# Changing a minibinder against a pyridoxamine 5'-phosphate oxidase domain

A surface that mixes positive charges, exposed backbone and nonpolar side chains asks a binder to satisfy three kinds of chemistry at once. Such a site occurs on this target, a pyridoxamine 5'-phosphate oxidase N-terminal domain-containing protein from Actinomycetes. All structures and binding effects described here were computed, and none were measured.

Target sequence: MADDTYDPRTLIADSSLGILATIRANGLPQLSPVTTVYDRDADTVLVSMTAGRAKTVNLRRDPRAAVEFTSADGYTWATAEGAVTLTGPGTEPDGPEVDALVEYYRRGAGEHPDWDEYRSVMVSDRRVLMTLHIERVYGEKLR

Starting binder sequence: KILSLEEALELIKNGEFDDEIVNQLIDVHGKLSTEEIIKFAKTEMDPKKAKEFISKVRNYNSGDLNGFLPSSKDRLLQ

Backbone model:
């Protein structure tokens, strides 16, 4: 029996793993797992991704996306839908694009043991920050 | 610029590829399966370039689960 008092943002905030859905050029969904950070004040979901992957290419063409979250026991779930903005890839380790990735990491994982190395890798790996601006949330807690 | 399939394959054969050519081959043309693309690479390309190209093809639809890795060494496990 579904819990009528459930706020799906609770699971989104408590999760660091989601399934991202993007739209391919032919209209079919493309789904893959991603590591997420929820920003409650901005009501956004942040994801770090490699510039050349399908999800990133799809989002540059069509910014509509959804991220689904499922609890470990499978009986609580949430979906956030909205429009995406992409930041990067940055070419300067101390530039604003890489700064955004540093903040993503700090919020999701805490202090990195070597921030200079992290920043260099974000440039060399061509990392992009996805920001999903949540427009709609839905989900259920069944147990 | 959108290449024809034949133009894309010729560039790939010569080791001239990037993420855009991979995207065009897989999502714009969509005429070859992943296995057919890999077979082409193994048959037609210099072995070192083929390995690099095949890695891009295999990773094209991959997830992004490495965002919280603490070391640059760990990012190379893919």
């Amino acid at each position: 029996m579904a819990d009528d008092t459930y706020d799906p943002r609770t699971l989104i905030a408590d999760s660091s793993l989601g399934i991202l859905a993007t739209i391919r050029a032919n209209g079919l969904p493309q789904l893959s797992p991603v590591t997420t950070v929820y920003d409650r004040d901005a009501d956004t979901v942040l994801v770090s991704m490699t510039a050349g992957r399908a999800k990133t290419v799809n989002l540059r063409r069509d910014p509509r996306a959804a991220v689904e979250f499922t609890s470990a026991d499978g009986y609580t779930w949430a979906t956030a839908e909205g429009a995406v903005t992409l930041t990067g890839p940055g070419t300067e380790p101390d530039g604003p694009e890489v700064d955004a990735l540093v903040e993503y990491y700090r919020r999701g994982a805490g202090e990195h043991p070597d921030w200079d190395e992290y920043r260099s890798v974000m440039v060399s790996d061509r990392r992009v920050l996805m920001t999903l601006h949540i427009e709609r949330v839905y989900g259920e807690k069944l147990r | 610029k959108i290449l024809s399939l034949e133009e894309a394959l010729e560039l790939i054969k010569n080791g001239e590829f990037d993420d855009e050519i991979v995207n065009q081959l897989i999502d714009v043309h969509g005429k070859l399966s992943t296995e057919e693309i890999i077979k082409f690479a193994k048959t037609e390309m210099d072995p070192k370039k083929a390995k690099e190209f095949i890695s891009k093809v295999r990773n094209y639809n991959s997830g992004d689960l490495n965002g919280f890795l603490p070391s640059s060494k760990d990012r190379l496990l893919q």

The 78-residue binder met the target through its second and fourth helices and a long terminal loop. Each mutant was built from, and compared with, the best design so far.

## p.Asp27Asn/p.Pro70His

The predicted effect of this pair was reduced target engagement. In helix 2, neutral Asn27 gave up the aspartate's salt bridge to target Arg24, and binder Asn61 lost its hydrogen bond to that arginine. In the loop, His70 gained hydrogen bonds to target Tyr105 and His112, which apparently did not compensate.

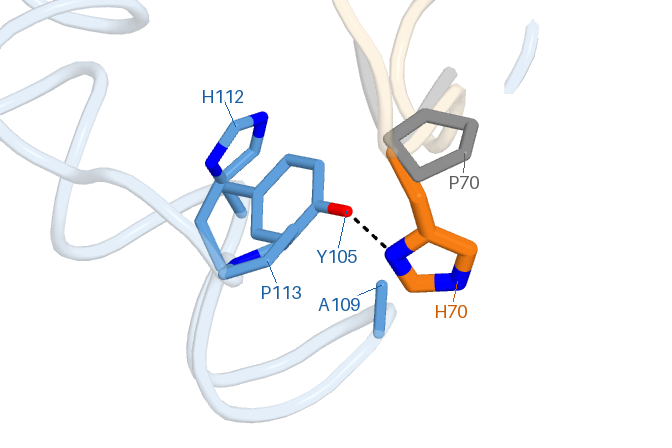
The p.Pro70His change near target Tyr105, His112 and Pro113, with the old side chain gray, the new one orange and target residues blue. These views use one predicted model apiece and draw its polar contacts as dashes; the text goes by what most predictions agree on, which may be fewer bonds.

## p.Tyr60Val/p.Phe68Ile

These changes were predicted to lower affinity sharply, and no reliable complex emerged. Tyr60, in helix 4, had rested against target Arg53 and Ala54, while loop residue Phe68 had covered target Thr35, Val37, Tyr104, Gly108 and Ala109. Smaller, branched side chains may not have replaced those broad aromatic faces.

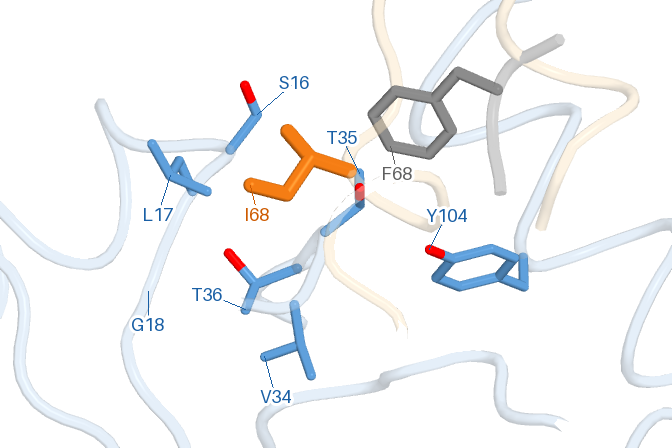
The p.Phe68Ile change, overlaid on the earlier pose, near target Val34, Thr35 and Tyr104.

## p.Asp27Arg/p.Ser71Ala

Swapped in, these changes severely impaired modelled binding, leaving the placement uncertain. Ser71 had made no lasting contact, so the likelier cause was Arg27, which put a positive charge where aspartate had paired with target Arg24.

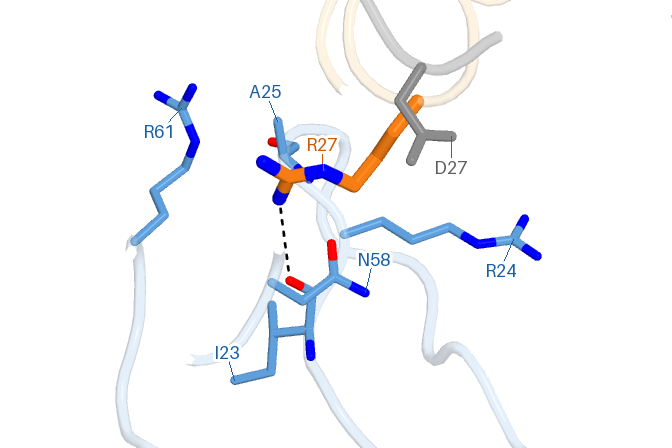
The p.Asp27Arg change near target Arg24, Asn58 and Arg61.

## p.Lys56Arg/p.Asn59Ser

The computed outcome was positive for binding, and both helix 4 changes were kept. Asn59 had only grazed target Arg53, whereas Ser59 bonded to it through a backbone hydrogen bond. Arg56, replacing a lysine with no steady contact, sat near the like charge of target Arg126. The new bond seemed the more plausible benefit, though neither change was tested alone.

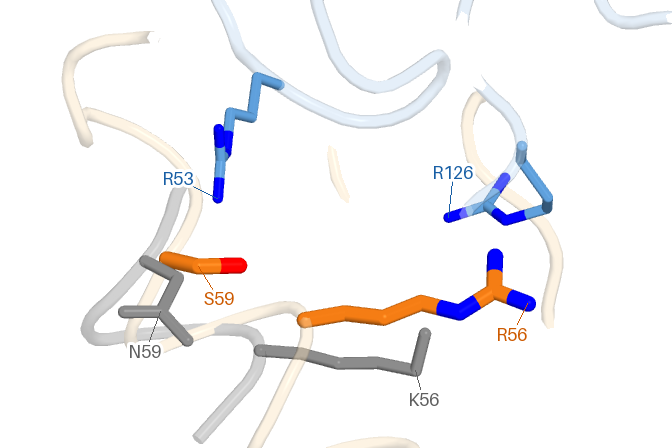
The p.Lys56Arg/p.Asn59Ser changes with target Arg53 and Arg126.

## p.Asp27Met/p.Tyr60Lys

Predicted engagement fell far below that of the best design so far, with no dependable pose. Methionine could not keep the salt bridge to target Arg24, and lysine replaced the ring beside target Arg53 with a potentially repulsive charge.

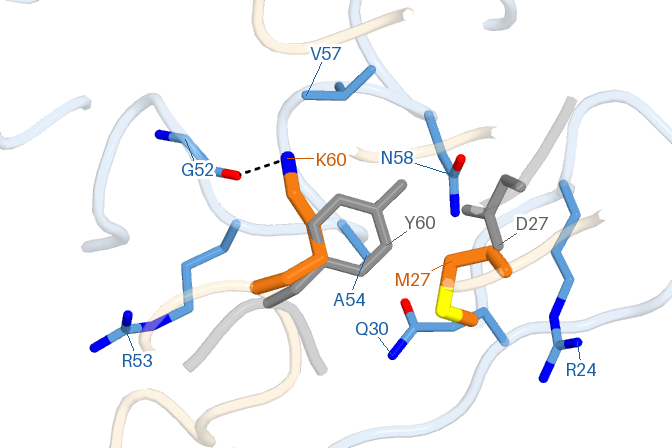
The p.Asp27Met/p.Tyr60Lys changes near target Arg24, Arg53 and Ala54.

## p.Glu20Arg/p.Ser59Ala/p.Ser72Arg

According to the model, this mutant had much lower affinity. Arg20 lost glutamate's faint contact with target Val57, while Ala59 kept the backbone bond to target Arg53. Arg72 traded serine's side-chain bond to target Glu117 for a salt bridge with target Asp125, and binder Asp64 stopped packing against target Lys55. These modest shifts did not readily explain so large a drop.

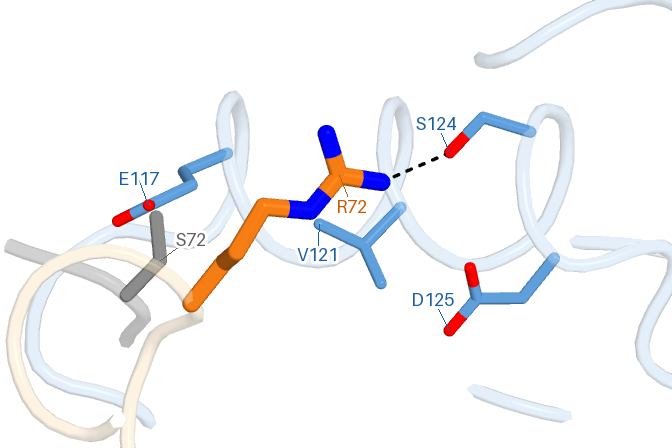
The p.Ser72Arg change near target Glu117 and Asp125.

## p.Asp19Val/p.Asn23Asp

Introducing this helix 2 pair impaired predicted binding. Val19 touched target Gly52 and Val57 but lacked the aspartate's salt bridge to target Arg126. Asp23 gained one with target Arg61, while binder Ser59 lost its bond to target Arg53. The two salt bridges were apparently not interchangeable.

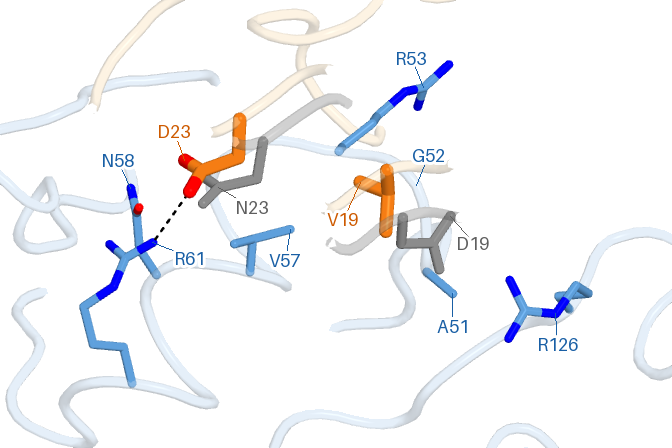
The p.Asp19Val/p.Asn23Asp changes near target Gly52, Val57, Arg61 and Arg126.

## p.Asp19Tyr/p.Arg56Gly

The computed result was strongly negative for binding, with no convincing complex. Tyr19 removed the charge paired with target Arg126 and added bulk beside target Gly52. Gly56 removed a like charge near that arginine, but glycine may also have loosened helix 4.

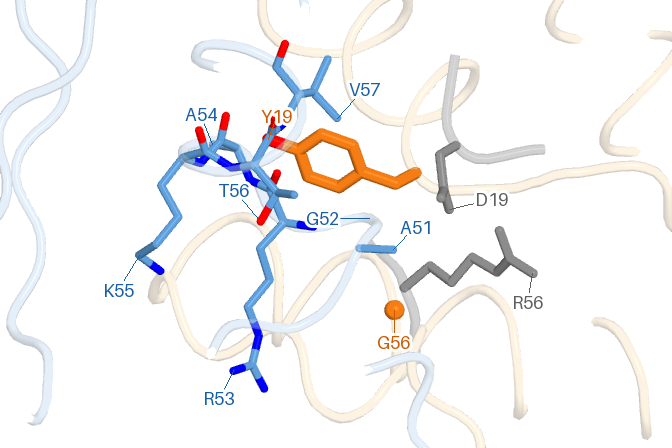
The p.Asp19Tyr/p.Arg56Gly changes, overlaid on the earlier pose, near target Gly52, Arg53 and Val57.

## p.Tyr60Gln/p.Leu65Gly/p.Phe68Trp

Modelled engagement was greatly reduced. Gln60 kept the backbone bond to target Ala54 but lost tyrosine's packing. Gly65 abandoned leucine's contacts with target Pro33, Val34 and Thr35, and Trp68 reached target Tyr105 in place of Val37. Binder Ser62 and Asp64 each lost a backbone bond, suggesting a poorly seated loop that new polar contacts from helix 2 could not offset.

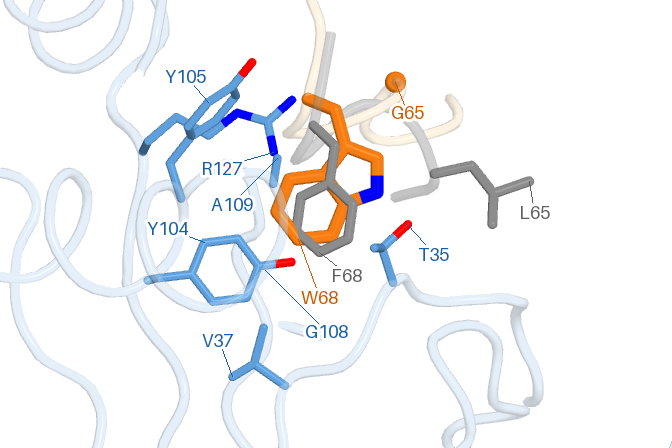
The p.Leu65Gly/p.Phe68Trp changes near target Thr35, Val37, Tyr104 and Tyr105.

## p.Asp64Thr/p.Asn66Ser

In the model, these loop changes cut affinity steeply and left no trustworthy pose. Asn66 had merely brushed target Thr35. Asp64, however, had formed salt bridges with target Arg53, Lys55 and Arg127, plus backbone bonds with target Pro33 and Thr35. Neutral threonine probably could not satisfy that positive cluster.

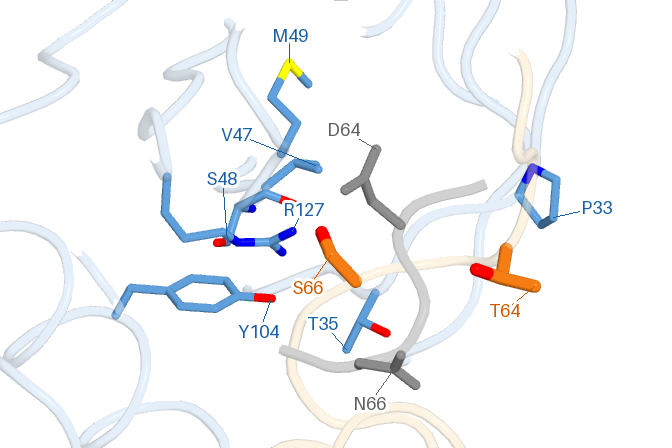
The p.Asp64Thr/p.Asn66Ser changes, overlaid on the earlier pose, near target Pro33, Thr35 and Arg127.

## p.Glu20Tyr/p.Gly63Ile

Substituting this pair badly impaired predicted binding. Tyr20 made no steady contact, where glutamate had grazed target Val57. Ile63 pressed against target Pro33 and lost glycine's backbone bond to target Arg53. Its binder neighbors Ser62 and Asp64 lost backbone bonds to target Lys55, Pro33 and Thr35, as though the added side chain had displaced the loop.

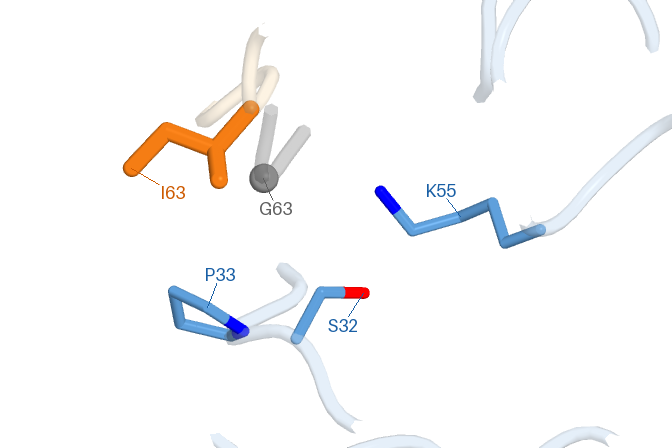
The p.Gly63Ile change near target Ser32, Pro33 and Lys55.

## p.Asn61Tyr/p.Ser62Gln

The computed outcome favored binding, and both loop changes were carried forward. Tyr61 packed against target Ala54, which asparagine had scarcely reached. The longer Gln62 kept serine's contacts and added a hydrogen bond to target Arg53. Binder Ser59 and Asn66 also gained hydrogen bonds to target Arg53 and Arg127, respectively. Neutral hydrogen-bond acceptors plausibly suited these arginines.

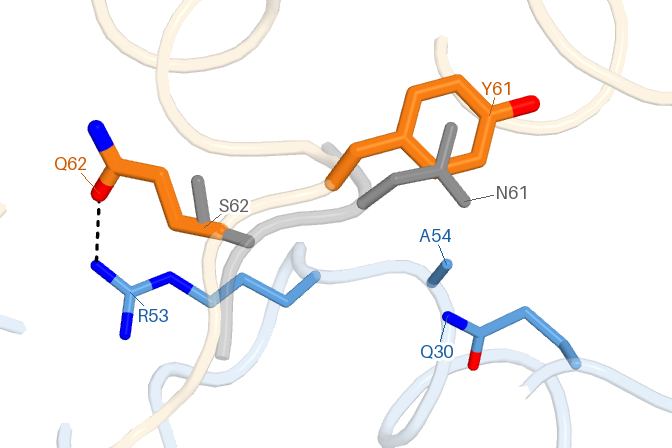
The p.Asn61Tyr/p.Ser62Gln changes with target Gln30, Arg53 and Ala54.

## p.Gly63Asp/p.Leu69Val

Predicted engagement dropped far below that of the best design so far. Val69 lost only leucine's marginal contact with target His112. Asp63 kept the backbone bond to target Arg53, but binder Gln62 and Asp64 lost theirs to target Lys55, Pro33 and Thr35. Isoleucine at position 63 had accompanied the same losses, pointing to a need for glycine's small size or flexibility.

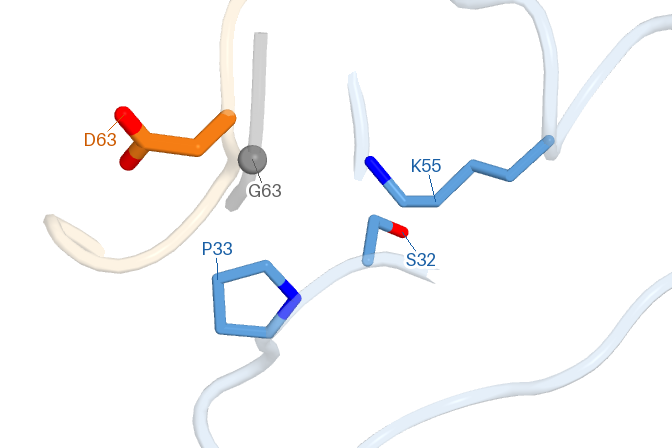
The p.Gly63Asp change near target Ser32, Pro33 and Lys55.

## p.Val28Ile/p.Tyr61Glu/p.Leu65Ile

The model indicated much weaker affinity for this mutant. Ile28, like valine, hardly met target Ala25, and Ile65 kept leucine's contacts while adding target Leu17. Glu61 exchanged packing on target Ala54 for a salt bridge with target Arg24. The hydrogen bonds gained by binder Ser59 and Asn66 disappeared, perhaps because the tyrosine had helped position the loop.

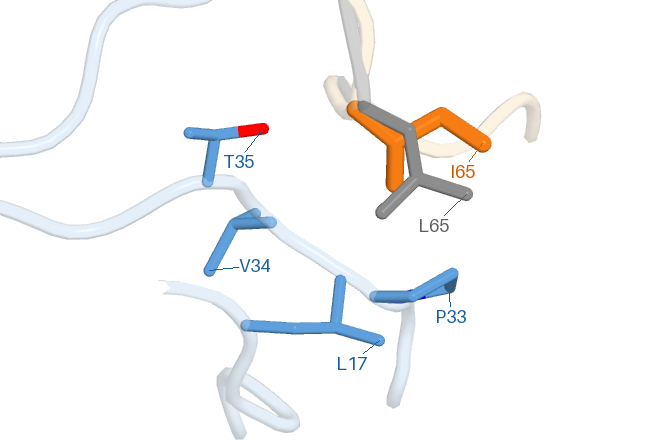
The p.Leu65Ile change near target Leu17, Pro33, Val34 and Thr35.

## p.Asp64Val/p.Phe68Ile

Placed in the best design so far, this pair greatly impaired modelled binding and gave no credible complex. Val64 offered no charge to target Arg53, Lys55 or Arg127, and Ile68 removed the ring beside target Tyr104. Either loss could have been responsible.

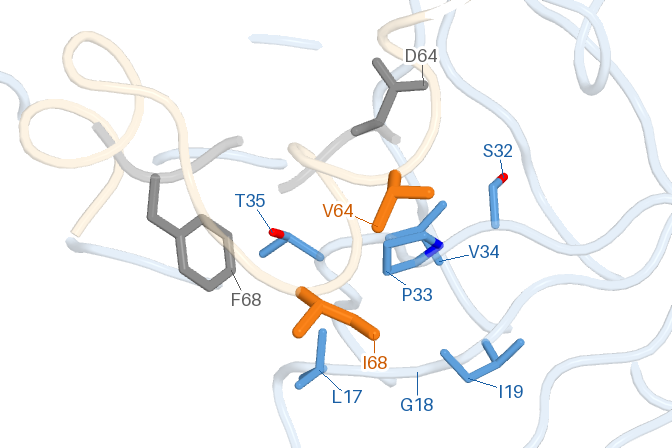
The p.Asp64Val/p.Phe68Ile changes, overlaid on the earlier pose, near target Pro33, Val34 and Thr35.

## p.Asn23Ser/p.Asn66His/p.Leu69Arg

The computed outcome was positive for binding, and all three changes were kept. Ser23 retained the contact with target Val57. His66 packed against target Arg127, in place of asparagine's hydrogen bond, and made a backbone bond to target Thr35. Arg69 formed one with target Tyr105, which leucine had only skimmed, and binder Phe68 now packed against that tyrosine. These gains apparently outweighed losing the Asp64 salt bridge to target Arg127 and the Leu65 bond to target Thr35.

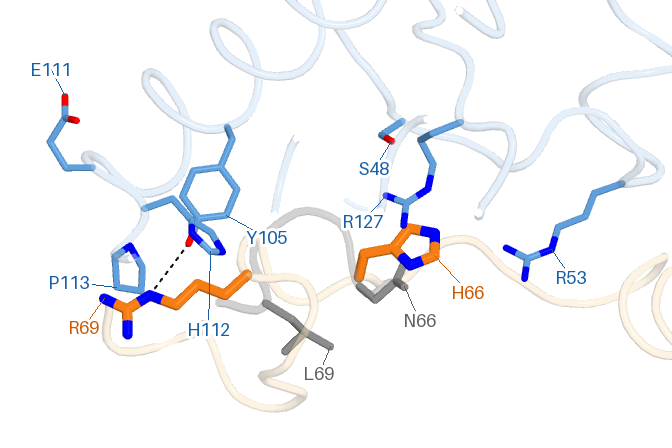
The p.Asn66His/p.Leu69Arg changes near target Tyr105, His112 and Arg127.

## The resulting design

The best design overall carried p.Asn23Ser/p.Lys56Arg/p.Asn59Ser/p.Asn61Tyr/p.Ser62Gln/p.Asn66His/p.Leu69Arg. It was predicted to bind far better than the starting design, with a confidently modelled interface.

Final binder sequence: KILSLEEALELIKNGEFDDEIVSQLIDVHGKLSTEEIIKFAKTEMDPKKAKEFISRVRSYYQGDLHGFRPSSKDRLLQ

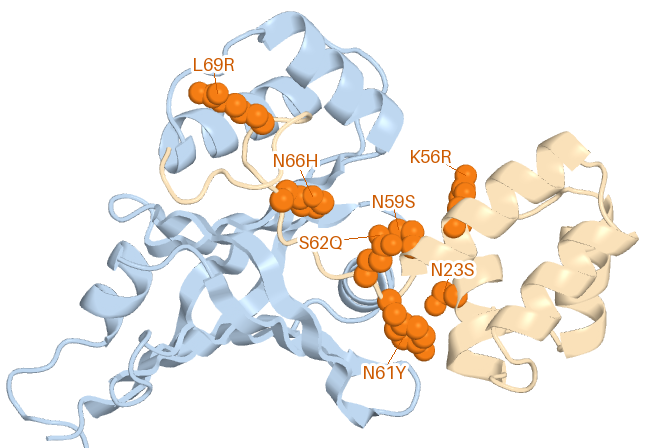
The final complex, with the target pale blue, the binder pale orange and side chains that differ from the start as orange spheres.

## What this target wants

Because changes always came in groups, individual preferences were inferred. The predictions favored a binder loop with glycine at 63, aspartate at 64 facing target Arg53 and Lys55, leucine at 65 against target Pro33 and Val34, and phenylalanine at 68 beside target Tyr104 and Tyr105.

Around that core, they favored aromatic Tyr60 and Tyr61 against target Ala54, polar Ser59 and Gln62 at target Arg53, and acidic Asp19 and Asp27 opposite target Arg126 and Arg24. Binder His66 and Arg69 accompanied further backbone bonding to target Thr35 and Tyr105.

The predictions argued against adding a side chain at binder position 63, removing the acids at 19, 27 or 64, or replacing Tyr60, Tyr61 or Phe68. A new salt bridge was no guarantee of better predicted binding when established packing or hydrogen bonds were lost.